Engineer: Which surface of the spore cortex-lytic enzyme does this minibinder cover? Here are the sequences.

Target: MNMRRRFAPPAVRLALACTLVLAGCGGPSSSFRAPSADIDCMARAMYFESIRSSRDGMIAVGSVVMNRVDSAAFPNSVCGVVSQKNQFAPGVMTKRMDSRSAPLARAAAQAVLAGERHPDIAQAMFFHAATYRAGFNNIHYVLTTGGNAFYERRRPQNVTNPRPLPPREGITRG

Starting binder: QPPATPEEEAEFLRRAEERAQRFNQRMARLFQQAESPEERRRLEELYDEESHRFLQFVHQKLQELFQRR

Predicted structure:
């Protein structure tokens, strides 16, 4: 009966409020910067995997990279994921990005590292060239953009989208 | 090395489809013959590993031979 009255007052709640206000000096705004190596590795994956005029395609590729980084089945760094053998385009880490699309890829990489994801990407960690039609029953497609069909690996009973979806562009801020 | 032609790409994709169809037919026969839940789980793992490896192989070849965007 008396316990509610003893826990209701007092000074502790006022002290916490004052402490939070004082602890806010300077702010954390400068702590949100992607490393330049992460930007470069991410931009490389976007540039060499997507049709180079497709921002949606670049954002989707970057979303897959981040889904892999967040998974225990993959390296826990952007460059670790992008440099995995036979996972991204041949020469992804070494070829020159010598077209006008390189700044687009770097801008898209910065956006993904700042938190942007393709809204349709779901948990996809895989993709293949959209010109190919796979006839496997364990592939759940979520998005087709930038020349790629993006998918989740699922048990067959959990697949509801067994064929690549129609291509979509212009959904992200492009 | 010169880029592959559209005709070469079409032939590669046709052969890839044939290979995938043969794999699916083989796996379908093995699933029909499975007599235990353990055999079925092993076949599901094999199918998952091999189908993914095949998709990555096709993707890598298309990027190697035809990615000239």

Analyst: It covers several strands and their neighbouring loops. The binder's second helix runs from the target's R153 and R155, past Y132 and F136, to E49 and the N86–P90 loop. Its first helix also meets Y132 and F136. All structures and binding effects here are computed predictions, not experimental findings.

Engineer: What does the replacement L55I do to the starting binder?

Analyst: It ranks far lower. The binder's L55 nestles among the target's Y132, A134, F136, I139 and Y151, whereas the variant has no reliable docked position. Isoleucine branches closer to the backbone and may fit poorly in this setting. The start remains the current lead.

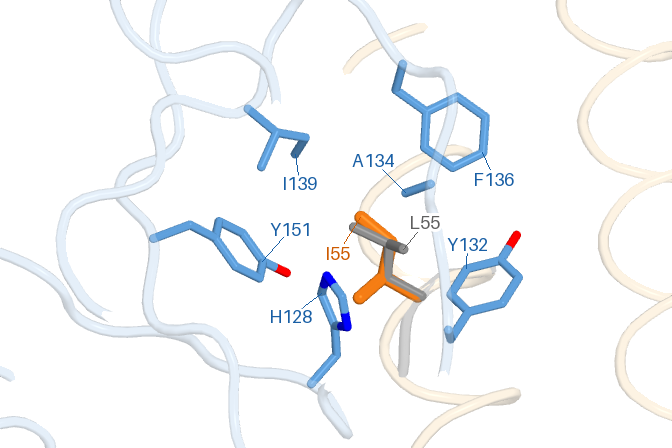
L55I overlaid on the earlier pose near target Y132, F136 and I139, with the old side chain gray, the new one orange and target residues blue. Each close-up shows one of several predicted models, with close polar atoms joined by dashes; the text follows the consensus of the predictions, so the two can differ.

Engineer: And Q56M?

Analyst: The modelled interface improves greatly, making this the current lead. Both side chains only graze the target's N86, Q87 and Y151, so direct contacts hardly explain it. Elsewhere, binder E17 gains contact with target Y132, and binder L55 with target H128. Methionine favors helices and may help the binder settle.

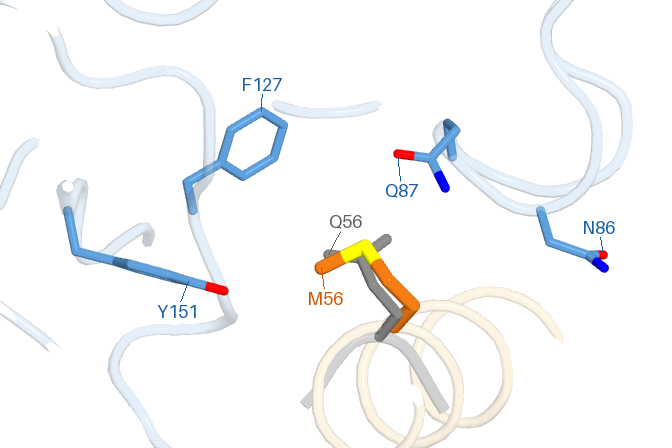
Q56M beside target N86, Q87, F127 and Y151.

Engineer: How does V58F/E64W fare?

Analyst: It ranks much worse, with no dependable pose. The binder's V58 rests against target Y132, and its E64 skims target P90. Large rings could crowd either spot, but the trial cannot say which.

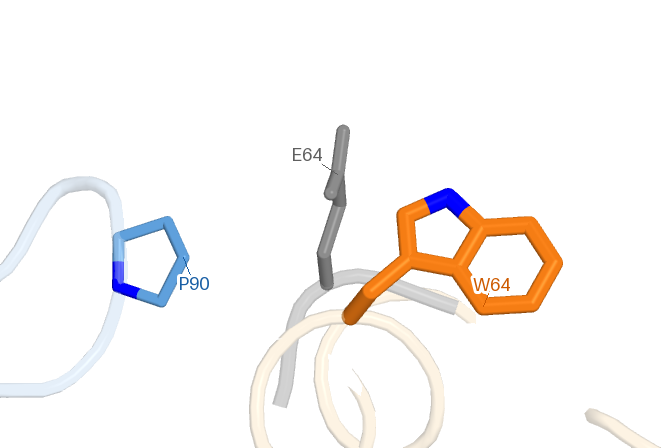
E64W overlaid on the earlier pose near target P90.

Engineer: What about A20D/Q63G?

Analyst: The pair is predicted to weaken binding sharply, and the docking becomes uncertain. Aspartate puts a charge where binder A20 meets target F136. Glycine removes binder Q63's hydrogen bond to target E49 and its contact with A89 and P90, and tends to loosen helices. Either could be responsible.

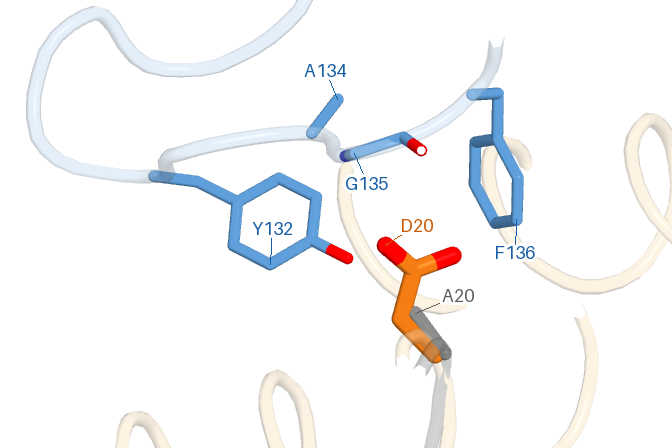
A20D overlaid on the earlier pose near target G135 and F136.

Engineer: What happens with Y47L/L55F?

Analyst: The modelled interface deteriorates badly, leaving no trustworthy pose. The binder's Y47 lies along the target's F136, N137 and N138 and hydrogen-bonds to the N137 backbone, which a leucine side chain cannot do. Phenylalanine may also be too bulky for L55's place among target H128, Y132, F136 and I139.

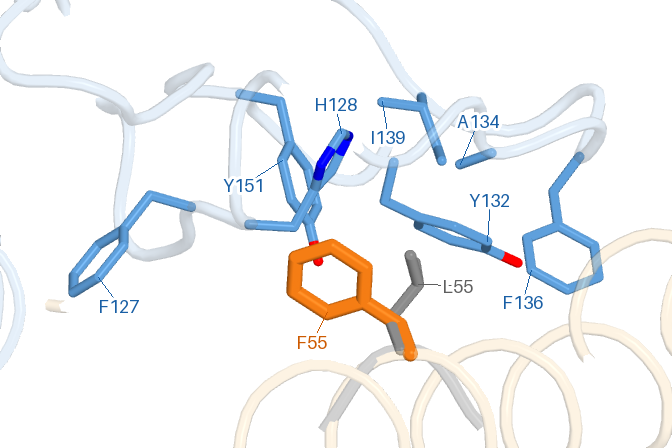
L55F overlaid on the earlier pose among target H128, Y132, F136 and I139.

Engineer: And Y47W/M56A?

Analyst: This ranks far lower, and its placement is unreliable. Tryptophan lacks the hydroxyl of binder Y47 and needs more room beside target N137, while alanine gives up the methionine that helped earlier. Their effects cannot be separated, and the Q56M design stays the current lead.

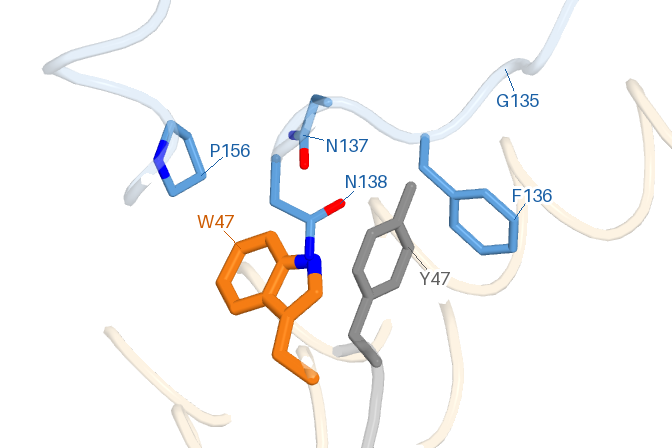
Y47W near target F136, N137 and N138.

Engineer: How does A20K/M56Q compare?

Analyst: Its rank is about the same. Binder K20 keeps contact with target F136 and hydrogen-bonds to the R133 and A134 backbone, while the restored Q56 bonds to target Q87. Binder N24 loses its bond to the target's G135 backbone. Lysine's long reach may offset giving up methionine, though it is not tested alone. The pair is not kept.

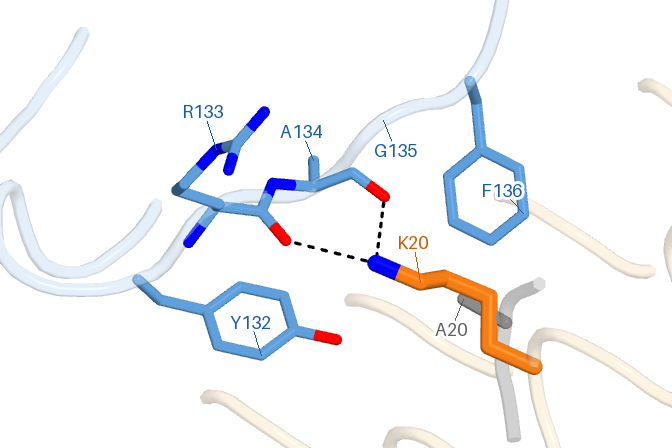
A20K beside target R133, A134 and F136.

Engineer: What comes of L55I/F66R?

Analyst: It ranks higher and becomes the current lead. Binder I55 keeps the leucine's contacts with target H128, F136 and I139, loses Y132, and adds A134 and Y151. Binder R66 brushes target A129 and T131, where phenylalanine has no lasting contact.

Engineer: How does that square with L55I in the starting binder?

Analyst: Isoleucine now has M56 and R66 alongside it, so its fit seems to depend on the rest of the binder. Neither new replacement can take the credit alone, and both carry forward with Q56M.

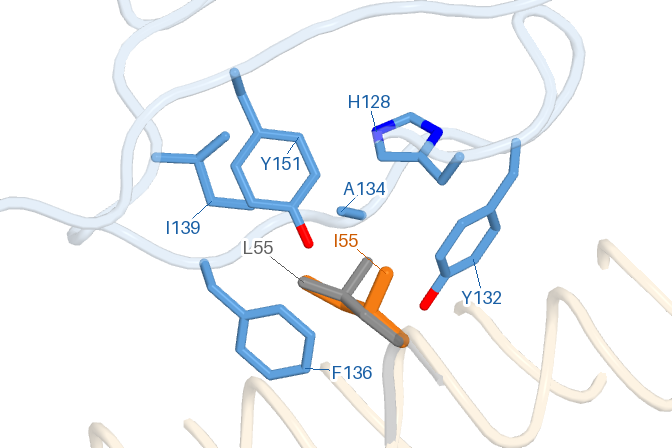
L55I among target H128, A134, F136, I139 and Y151.

Engineer: What does Q32A do?

Analyst: The rank holds steady. Neither side chain at this position on the binder's first helix engages the target. Some contacts shift elsewhere, without net benefit.

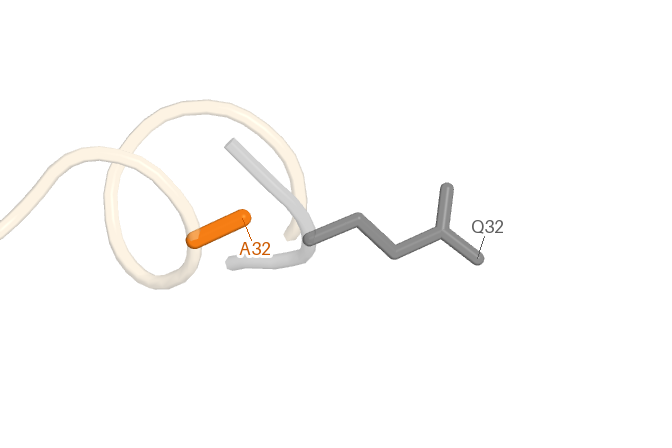
Q32A, with no target residue close enough to draw.

Engineer: And L46R/R69P?

Analyst: Predicted binding is essentially unchanged. Neither binder position holds the target, before or after. Binder D48 trades its salt bridge with target R153 for simple contact and a hydrogen bond to N138, apparently at little cost.

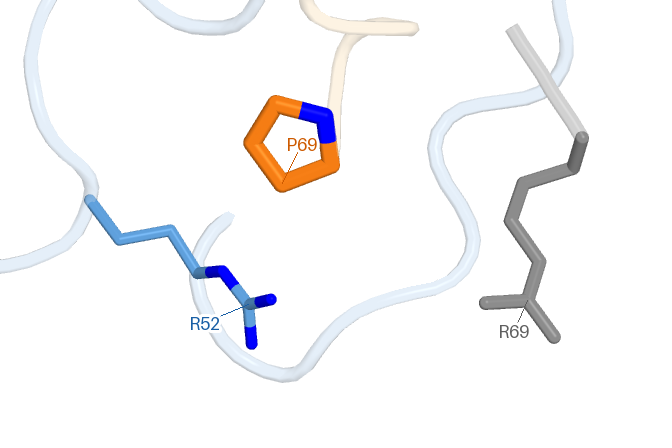
R69P near target R52, with the old binder overlaid on the new pose.

Engineer: How about L65M/R69P?

Analyst: It ranks level with the current lead. Both positions lie toward the binder's C-terminus and stay clear of the target, so no contact is gained or lost.

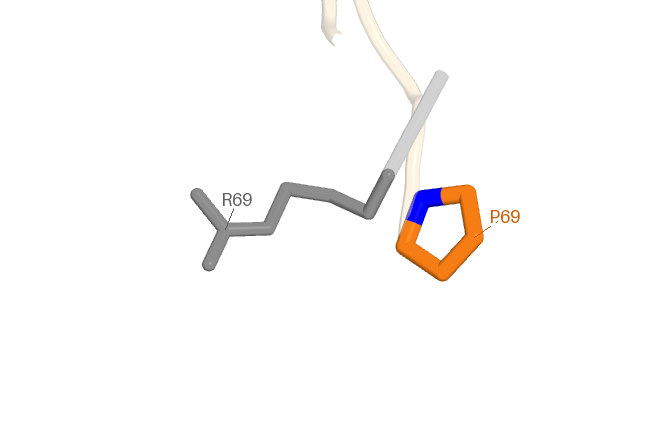
R69P, with no target residue within drawing range.

Engineer: What is the effect of H52Q/Q60E?

Analyst: It is predicted to weaken binding. Binder Q52 keeps histidine's contacts with target F126 and R153 and adds a hydrogen bond to Y151. Binder E60 still touches target P90, but loses glutamine's contact with N86 and its bond to the F88 backbone. Glutamate cannot donate that bond, making it the likelier cause, though it is not isolated.

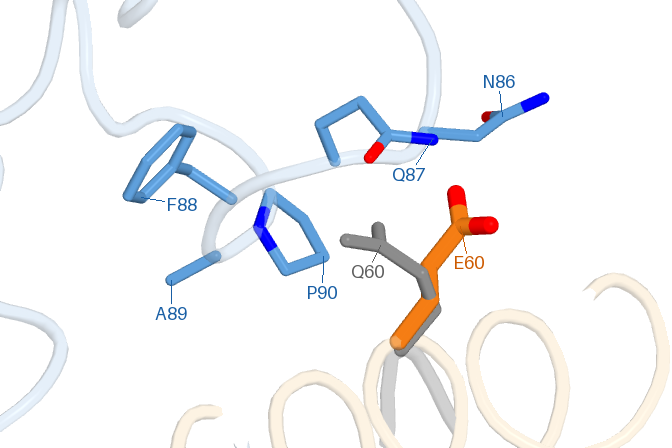
Q60E beside target N86, F88 and P90.

Engineer: Where does E35R/R69P land?

Analyst: It ranks neither better nor worse. The charge reversal sits in the binder's connecting loop, off the interface. Binder P69 now leans on target R52, with no evident gain.

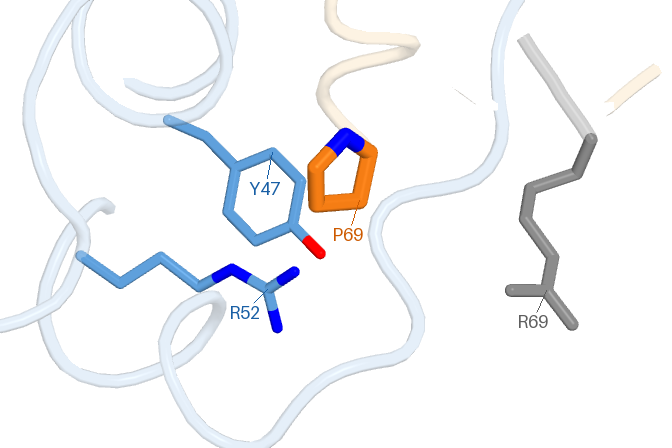
R69P near target Y47 and R52, with the old binder overlaid on the new pose.

Engineer: And Y47R/Q67S?

Analyst: The rank barely moves. Binder R47 gives up tyrosine's contacts with target F136 and N137, keeps N138 and reaches P156. Binder S67 loses glutamine's hydrogen bond to target K95. New bonds from binder D48 to target N138 and binder H52 to target Q87 may compensate. So tyrosine is not indispensable here, and flexible arginine may adapt where leucine or tryptophan might not.

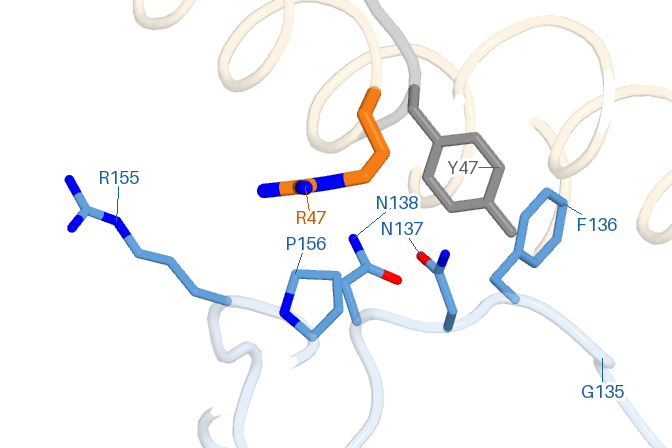
Y47R near target N137, N138 and P156.

Engineer: What does R69P do alone?

Analyst: Predicted binding stays much the same. Proline at the binder's tip merely grazes target R52. That suggests its earlier partners, L46R, L65M and E35R, are each near neutral too.

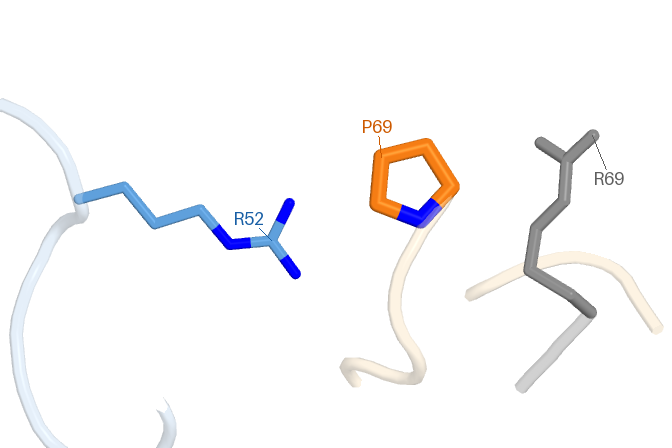
R69P beside target R52, with the old binder overlaid on the new pose.

Engineer: How does Q60Y fare?

Analyst: It ranks about even. Binder Y60 keeps a hydrogen bond to the target's F88 backbone and adds bonds to E49 and the Q87 and A89 backbone. Elsewhere, binder I55 loses contact with target I139, and binder H52 with target R153, which may cancel the gains. Like glutamine, tyrosine can donate a hydrogen bond, which may be what this loop needs.

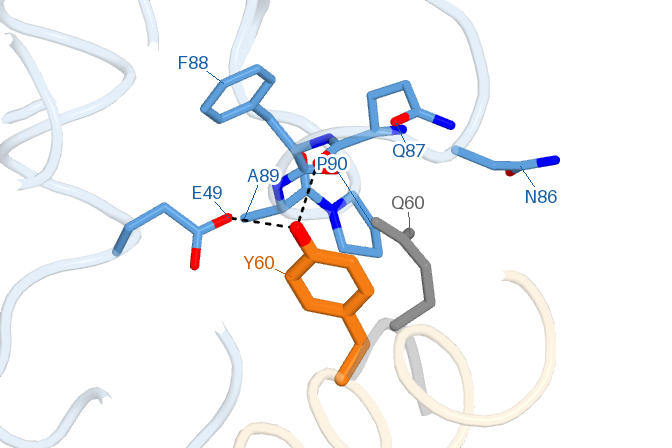
Q60Y beside target E49, Q87, F88, A89 and P90.

Engineer: And F57Y?

Analyst: The modelled interface neither improves nor deteriorates. Neither ring at this binder position has a lasting target contact, so the added hydroxyl finds no partner there.

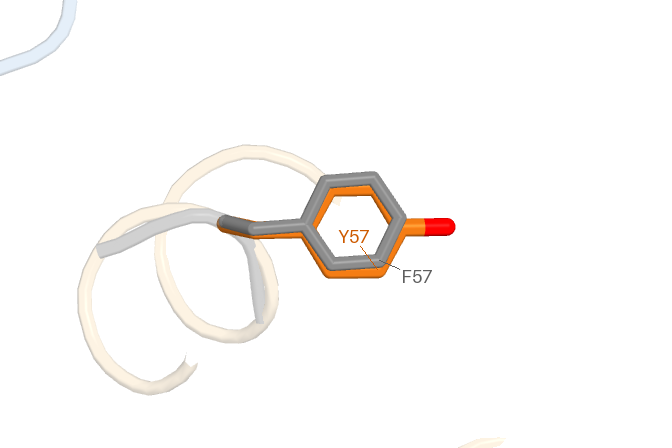
F57Y, with no target residue near enough to show.

Engineer: Which design is best overall?

Analyst: The one carrying L55I/Q56M/F66R ranks far higher than the start, with a confidently predicted interface.

Final binder: QPPATPEEEAEFLRRAEERAQRFNQRMARLFQQAESPEERRRLEELYDEESHRFIMFVHQKLQELRQRR

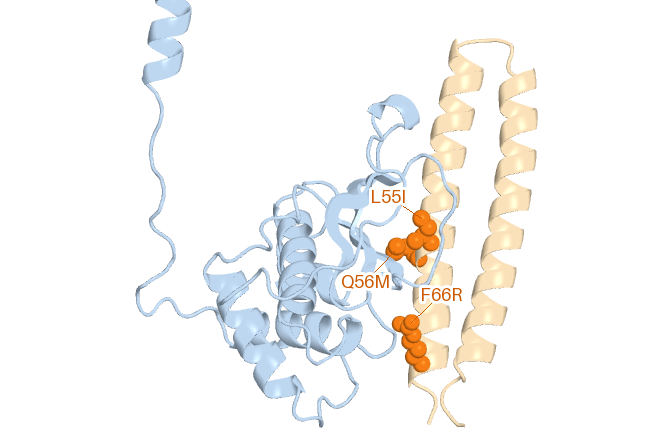
The final complex, with the target pale blue, the binder pale orange and side chains that differ from the start as orange spheres.

Engineer: What does this target want from a binder?

Analyst: The predictions favor a hydrophobic cradle for the target's F136, formed by binder A20, F23, Y47, S51, F54 and I55, with compact V58 against target Y132. Binder position 55 takes leucine or, in the right setting, isoleucine. Methionine at 56 is favored despite its light contact, and arginine at 66 is supported only together with I55.

Around that core, they favor a hydrogen-bond donor at binder position 60 for the target's F88 backbone. The best design also has binder H59 and Q63 bonding to target E49, and acidic E44 and D48 facing target R155 and R153, though these are not tested individually.

The predictions argue against extra aromatic bulk at binder positions 47, 55, 58 and 64, acids at 20 and 60, and glycine at 63, although each of those warnings comes from a paired replacement. The replacements tried at binder positions 32, 35, 46, 57, 65 and 69, outside the main interface, offer no predicted gain.